The target is an acyl carrier protein from Rothia.

Target sequence: MSLDQLKELLASYLPQGSQDLDPFSSIFDAGLDSMGAFLLLDDLAAAGYQIEFTDFVAHPTLQFLREATA

Starting antibody Fv, each chain numbered sequentially: VH: EVQLVESGGGLVQPGGSLRLSCAASGFTFDDYSMNWVRQAPGKGLEWVSYIIRGASKTYYADSVKGRFTISRDNAKNSLYLQMNSLRAEDTAVYYCARGGNVIVDSVATDPFDYWGQGTLVTVSS VL: DIVMTQSPLSLPVTPGEPASISCRSSQSLLTPIGTNFLDWYLQKPGQSPQLLIYLASVRASGVPDRFSGSGSGTDFTLKISRVEAEDVGVYYCMQLGRPPTFGQGTRLEIK

Folding the sequences together gives this model.
Amino acid sequence: MSLDQLKELLASYLPQGSQDLDPFSSIFDAGLDSMGAFLLLDDLAAAGYQIEFTDFVAHPTLQFLREATA
Amino acid sequence: EVQLVESGGGLVQPGGSLRLSCAASGFTFDDYSMNWVRQAPGKGLEWVSYIIRGASKTYYADSVKGRFTISRDNAKNSLYLQMNSLRAEDTAVYYCARGGNVIVDSVATDPFDYWGQGTLVTVSS
Amino acid sequence: DIVMTQSPLSLPVTPGEPASISCRSSQSLLTPIGTNFLDWYLQKPGQSPQLLIYLASVRASGVPDRFSGSGSGTDFTLKISRVEAEDVGVYYCMQLGRPPTFGQGTRLEIK
Repeated sequence: MSLDQLKELLASYLPQGSQDLDPFSSIFDAGLDSMGAFLLLDDLAAAGYQIEFTDFVAHPTLQFLREATA
Repeated sequence: EVQLVESGGGLVQPGGSLRLSCAASGFTFDDYSMNWVRQAPGKGLEWVSYIIRGASKTYYADSVKGRFTISRDNAKNSLYLQMNSLRAEDTAVYYCARGGNVIVDSVATDPFDYWGQGTLVTVSS
Repeated sequence: DIVMTQSPLSLPVTPGEPASISCRSSQSLLTPIGTNFLDWYLQKPGQSPQLLIYLASVRASGVPDRFSGSGSGTDFTLKISRVEAEDVGVYYCMQLGRPPTFGQGTRLEIK
């Protein structure tokens, strides 16, 4: 998925939206909580991308999600 | 001072509907996720529903999916639970609970750090 | 769903004595950075629940230091170093996952 596709997906998870989200910064610091992370990974699984929660917690960034959904 | 006050509980027949409200004060409401947790009389705690902070992403226990709808109005500092097609097993005290926004070592967690007093829902014919 | 199992279900304690409550999860709650998504709550008689411990071992604001949490992975313990009369109630562990699930509760009573 592109950065734009990932930002569109993330927009409903973040209180300030996703437009200004830096690809290398922690999405938790942008306002994603632990339940939000589980729901995000479920949405990605429904789109065909299996990402382990433990891998996302270790690398909670758009850059990681782009690589994992390539 | 953080306060959560539930209202809207009462007696309803099976198949009926109720709308619960939770009025929040003493904090910036739209910075926090919110939950509904219920407790049947003499029983333990059961998580019911979650709504993400500042956004409309929601999640439900399997026992209530398709019947209950969580929503929030951040302008009114209010959380809601629309309960449709009520069943006897939905009889419980319903609590609203704030998901704490805690980050430790770049890991976010949202413990239920403040709870309301609860509102009783009785589903009986 | 992750099943949370508490032991004992009933815990009579003499005031001033220690108390220990066990919680076991059906799956590991440990993250790669060494944290565990496990909370403890107390429900005093006639009250709503209150947060005691989060991340297995971190005391919530205003919780006395006689309460401590420990454990990792699947086995967790809440300890009260000296039980006071105000500690009476039902203690619940909860895992914060999908969905969140509670243990069945441990009733602490003064004997």

All structures and binding effects here are computational predictions, not experimental measurements.

## Trial 1

Problem: Evaluate heavy Tyr50Arg+Ala108Leu against the starting design: better binder, worse binder, or equivalent?

Solution: A far worse predicted binder. Originally, Tyr50 in CDR-H2 hydrogen-bonds to target Asp33 and lies against Met35 and Leu39, while Ala108 in CDR-H3 meets target Phe28 and Asp33. The variant cannot be placed reliably, so lost aromatic packing and crowding by leucine are only possible causes.

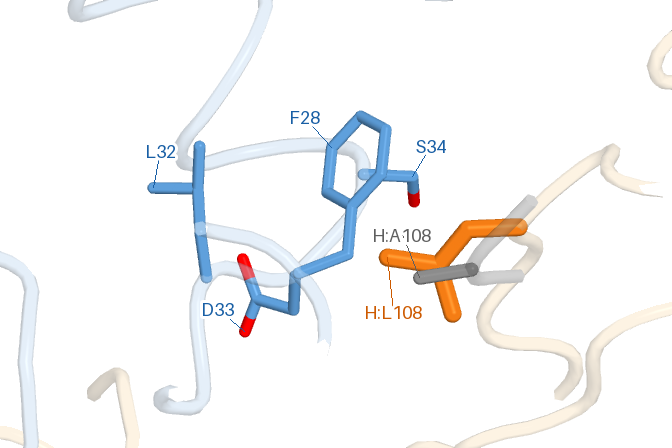
Heavy Ala108Leu near target Phe28 and Asp33, with the old side chain gray, the new one orange and target residues blue. In every panel, a dashed line is a polar contact in that particular model; only those that persist from model to model count as bonds in the text.

## Trial 2

Problem: How would you describe the impact of heavy Ile52Asn+Lys57Phe on binding?

Solution: Strongly negative, as predicted. Both original CDR-H2 residues rest against target Tyr13, and Lys57 forms a salt bridge with target Asp43, which phenylalanine cannot do. The new binding mode is uncertain, and the two effects cannot be separated here.

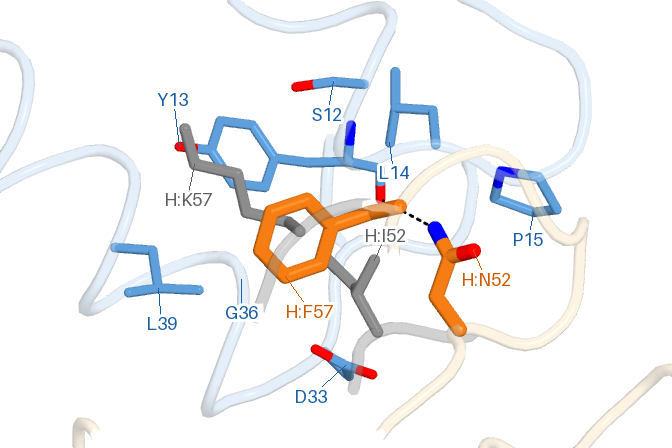
Heavy Ile52Asn+Lys57Phe near target Ser12 and Tyr13.

## Trial 3

Problem: True or false: heavy Tyr50Asn+Thr109Asp would boost affinity.

Solution: False; predicted affinity goes down. Asparagine lacks the ring that covers target Met35 and Leu39. Thr109 in CDR-H3 only grazes target Ser34, and aspartate there might be repelled by this acidic target. Without a dependable modelled complex, both explanations are tentative.

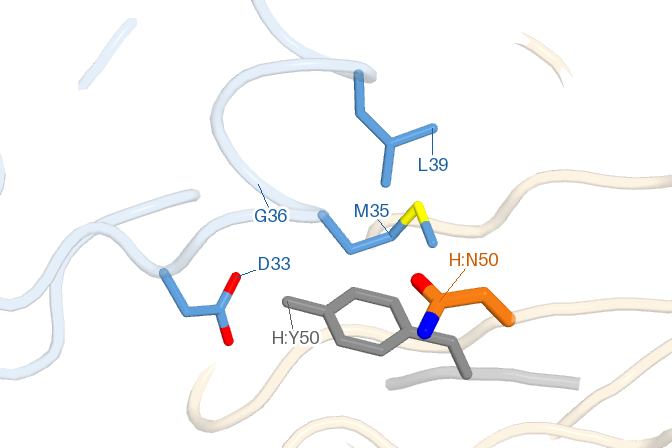
Heavy Tyr50Asn near target Asp33, Met35 and Leu39.

## Trial 4

Problem: Evaluate heavy Asn101Arg: better binder, worse binder, or equivalent?

Solution: A far better predicted binder. Asn101 in CDR-H3 makes no lasting contact, whereas arginine hydrogen-bonds to the backbone of target Phe28 and Leu32 and lies against Gly31. Its long reach and multiple donors probably suit these backbone oxygens. Heavy Val107 also gains contact with target Phe28. This becomes the current lead.

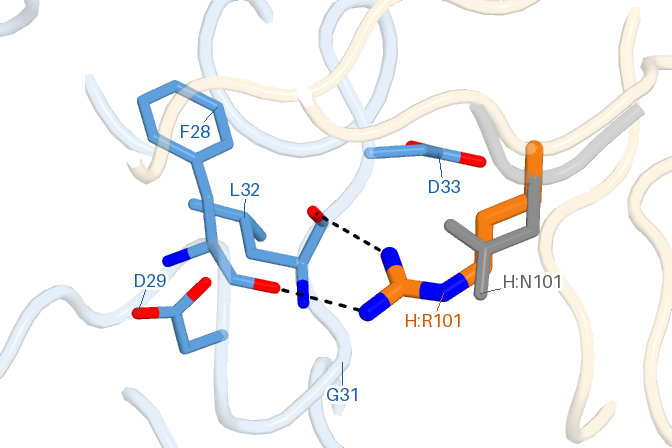
Heavy Asn101Arg near target Phe28, Gly31 and Leu32.

## Trial 5

Problem: How would you describe the impact of heavy Tyr59Arg on binding?

Solution: Negligible, the prediction suggests. This CDR-H2 position keeps target Leu39 but trades Met35 packing for a salt bridge with Asp42. Other binder residues take up Met35, while light Arg98 loses packing against target Asp42. Gains and losses seem to cancel, and Tyr59 stays.

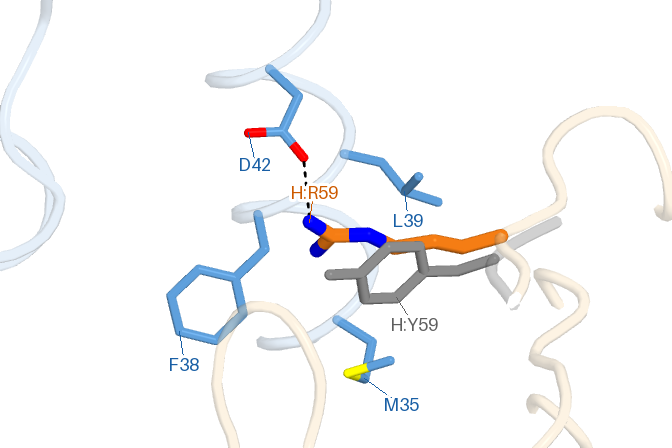
Heavy Tyr59Arg near target Met35, Leu39 and Asp42.

## Trial 6

Problem: True or false: heavy Arg101Lys would boost affinity.

Solution: False; computed affinity drops. Lysine keeps the charge but loses arginine's contacts, and heavy Ser106 loses hydrogen bonds to target Ser26 and Asp29. Arginine's branched tip apparently matters beyond its charge, so it stays.

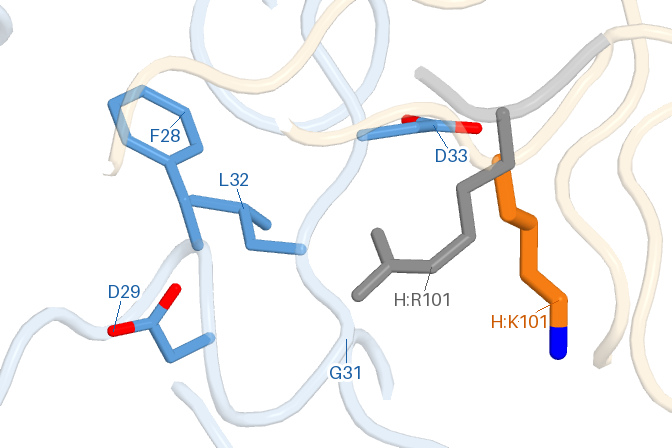
Heavy Arg101Lys near target Phe28, Gly31 and Leu32.

## Trial 7

Problem: Evaluate light Leu96Phe: better binder, worse binder, or equivalent?

Solution: Predicted to be equivalent. Either residue at this CDR-L3 position only brushes target Ser34 and Phe38, so the ring adds no useful contact. Leu96 stays.

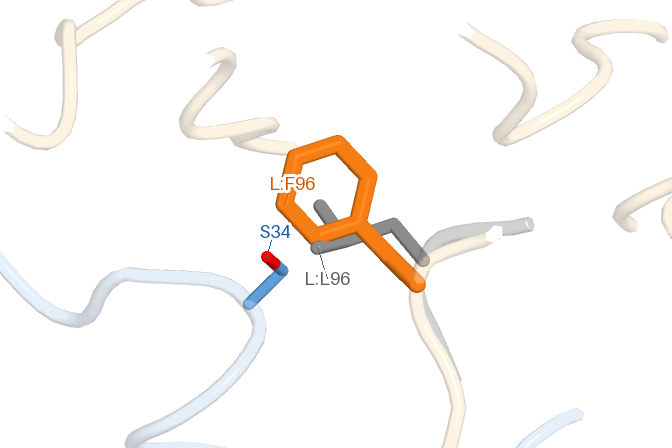
Light Leu96Phe near target Ser34.

## Trial 8

Problem: How would you describe the impact of heavy Tyr50Phe+Ser106Arg on binding?

Solution: Negative, in the prediction. Phe50 still covers target Met35 and Leu39 but has no hydroxyl for Asp33, and heavy Ser33 loses its bond to that aspartate too. Arg106 in CDR-H3 keeps the backbone bond to target Ser26 but loses serine's bond to Asp29. Either change could be responsible, and neither is kept.

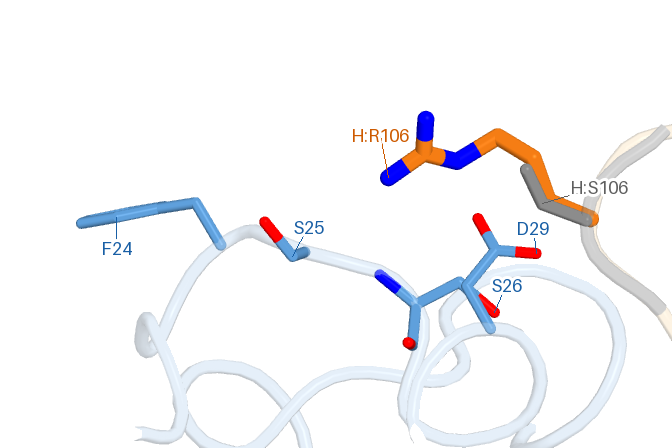
Heavy Ser106Arg near target Ser26 and Asp29.

## Trial 9

Problem: True or false: heavy Ile52Val+Arg53Asp would boost affinity.

Solution: False; modelled affinity falls. Val52 still meets target Tyr13, and Asp53 still meets target Pro15, but arginine's bond to the target Gly31 backbone disappears. So does the bond from heavy Ser56 to target Ser12. Replacing a donor with a negative charge may be costly, though valine could contribute. The current lead stands.

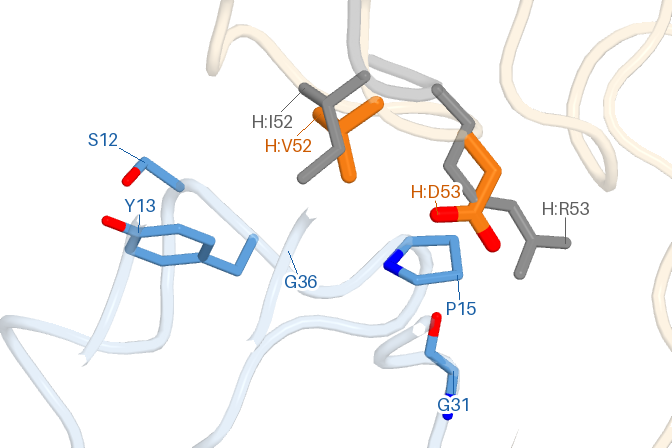
Heavy Ile52Val+Arg53Asp near target Tyr13, Pro15 and Gly31.

## Trial 10

Problem: Evaluate heavy Arg53Gln+Ile103Leu: better binder, worse binder, or equivalent?

Solution: A better predicted binder. Gln53 only skims target Pro15 and Gly31, where arginine made firmer contact. In CDR-H3, however, Leu103 settles against target Phe28, which isoleucine hardly reached. That hydrophobic fit may explain the gain, although neither change is tested alone. Both enter the current lead.

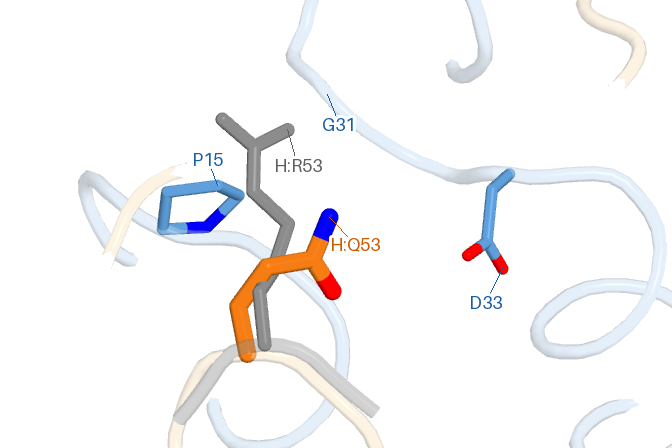
Heavy Arg53Gln near target Pro15, Gly31 and Asp33.

## Trial 11

Problem: How would you describe the impact of heavy Tyr50Phe + light Gly97Pro on binding?

Solution: Negative, by prediction. Replacing a glycine that scarcely meets the target, Pro97 in CDR-L3 contacts target Ser34, Met35, Phe38 and Phe53. Yet Phe50 again forfeits the bond to target Asp33, and light Arg98 loses its salt bridge with target Asp42. The polar losses may outweigh the added packing. Neither change is kept.

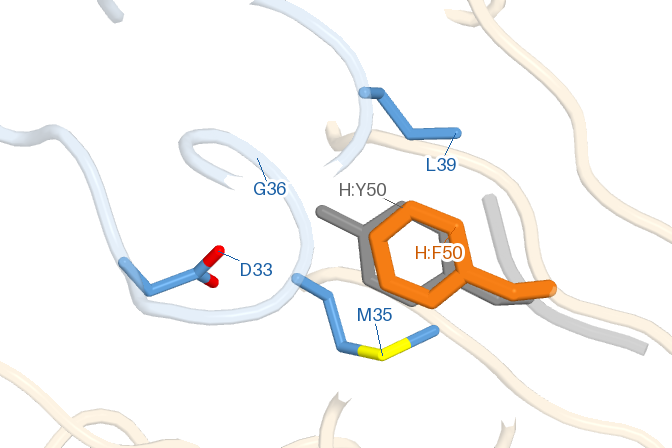
Heavy Tyr50Phe near target Asp33, Met35 and Leu39.

## Trial 12

Problem: True or false: heavy Ile52Asn would boost affinity.

Solution: True, predicted affinity goes up. Packing on target Tyr13 gives way to a hydrogen bond with the target Ser12 backbone, which seems to suit a small amide. Heavy Ser56 also gains packing there. This casts suspicion on Lys57Phe in trial 2, although the surrounding design differs. Asn52 joins the current lead.

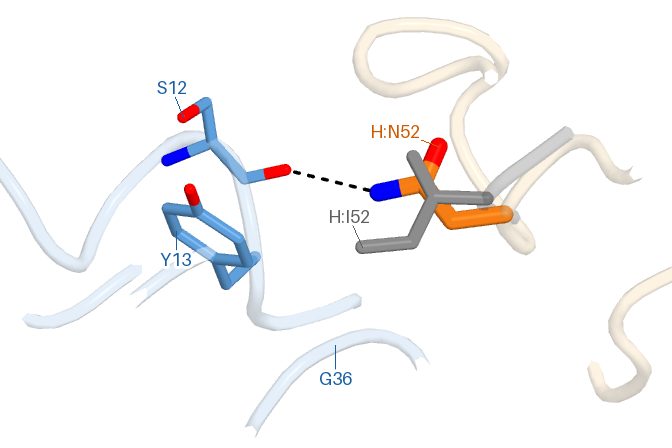
Heavy Ile52Asn near target Ser12 and Tyr13.

## Trial 13

Problem: Evaluate heavy Ser56Gly+Gly99Ala: better binder, worse binder, or equivalent?

Solution: Computed to be a better binder. Gly56 in CDR-H2 gives up serine's hydrogen bond and packing with target Ser12, which heavy Lys57 now touches. Position 99 in CDR-H3 has no stable contact before or after. The contacts do not explain the gain; altered loop shape might. The current lead takes both changes.

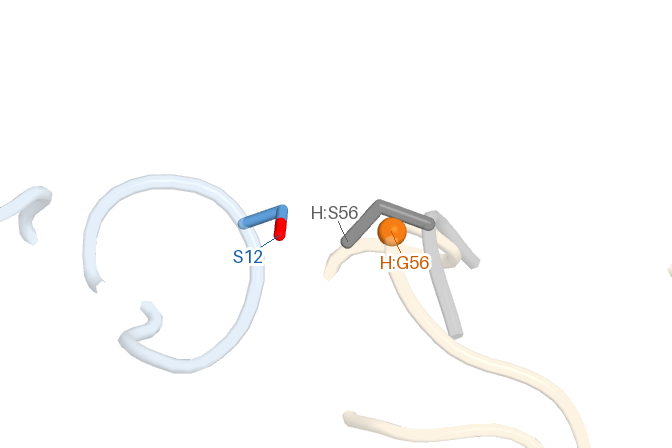
Heavy Ser56Gly near target Ser12.

## Trial 14

Problem: How would you describe the impact of heavy Leu103Gly + light Gly97Trp on binding?

Solution: Strongly negative, as modelled. Trp97 reaches target Phe53 and Thr54, but Gly103 abandons target Phe28. Heavy Val107 also loses that ring, and heavy Ser106 loses its bond to target Asp29. A loosened CDR-H3, a crowding tryptophan, or both could be responsible. The current lead stands.

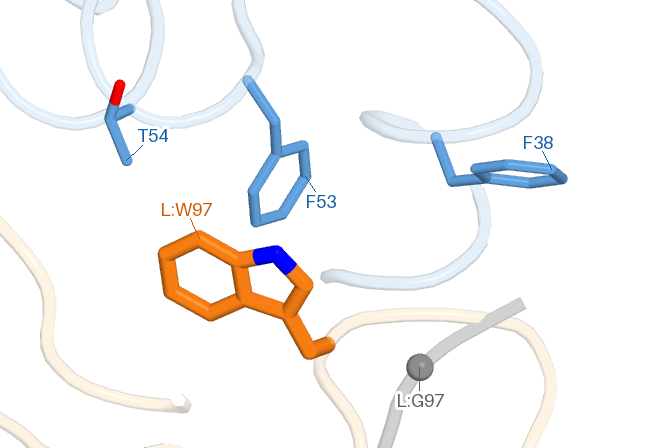
Light Gly97Trp near target Phe38, Phe53 and Thr54.

## Trial 15

Problem: True or false: light Leu96Gly would boost affinity.

Solution: False; predicted affinity stays level. Like leucine and phenylalanine, glycine makes only marginal contact with target Ser34 and Phe38, so size appears unimportant here. Leu96 stays.

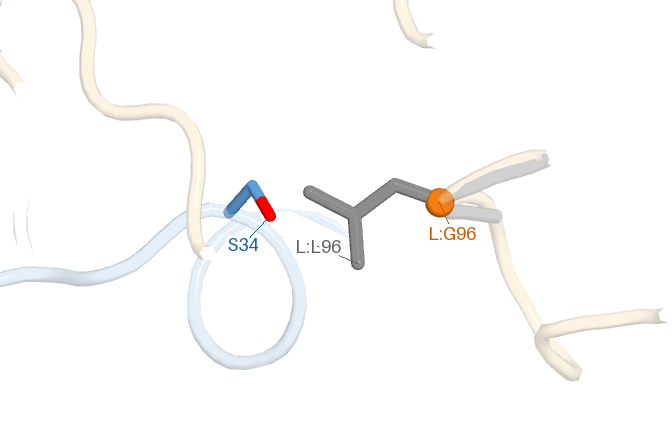
Light Leu96Gly near target Ser34.

## What the target wants

The best design comes from trial 13. It carries heavy Ile52Asn+Arg53Gln+Ser56Gly+Gly99Ala+Asn101Arg+Ile103Leu and is predicted to bind far better than the start.

Final sequence: VH: EVQLVESGGGLVQPGGSLRLSCAASGFTFDDYSMNWVRQAPGKGLEWVSYINQGAGKTYYADSVKGRFTISRDNAKNSLYLQMNSLRAEDTAVYYCARAGRVLVDSVATDPFDYWGQGTLVTVSS VL: DIVMTQSPLSLPVTPGEPASISCRSSQSLLTPIGTNFLDWYLQKPGQSPQLLIYLASVRASGVPDRFSGSGSGTDFTLKISRVEAEDVGVYYCMQLGRPPTFGQGTRLEIK

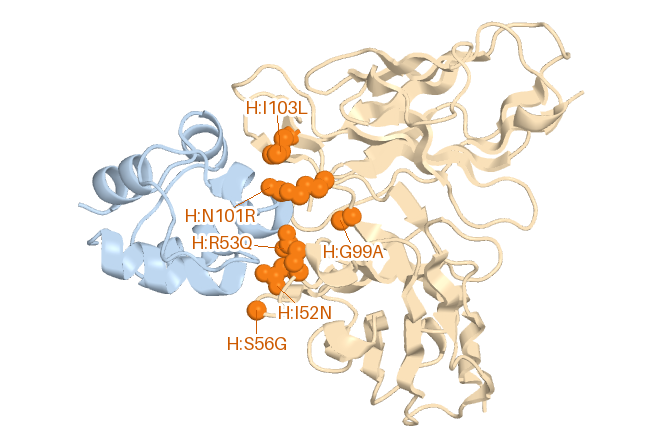
The final complex, with the target pale blue, the binder pale orange and changed side chains as orange spheres.

The predictions favor hydrogen-bond donors aimed at the target's backbone: heavy Arg101 for Phe28 and Leu32, and heavy Asn52 for Ser12. In the final model, heavy Gln53 also bonds to the target Gly31 backbone.

They favor nonpolar cover of target Phe28 by heavy Leu103, Val107 and Ala108, and of target Met35 and Leu39 by heavy Tyr50 and Tyr59, although arginine is tolerated at 59. The target's acidic residues pair with hydroxyls (Asp33 with heavy Tyr50 and Ser33, Asp29 with heavy Ser106) or positive charges (Asp43 with heavy Lys57, Asp42 with light Arg98).

The clearest change to avoid is lysine at heavy 101. On evidence from paired changes only, the predictions also disfavor replacing heavy Tyr50 or Lys57, putting aspartate at heavy 53 or 109, stripping heavy Leu103 and enlarging light Gly97. Extra packing does not appear to pay when established polar contacts are lost.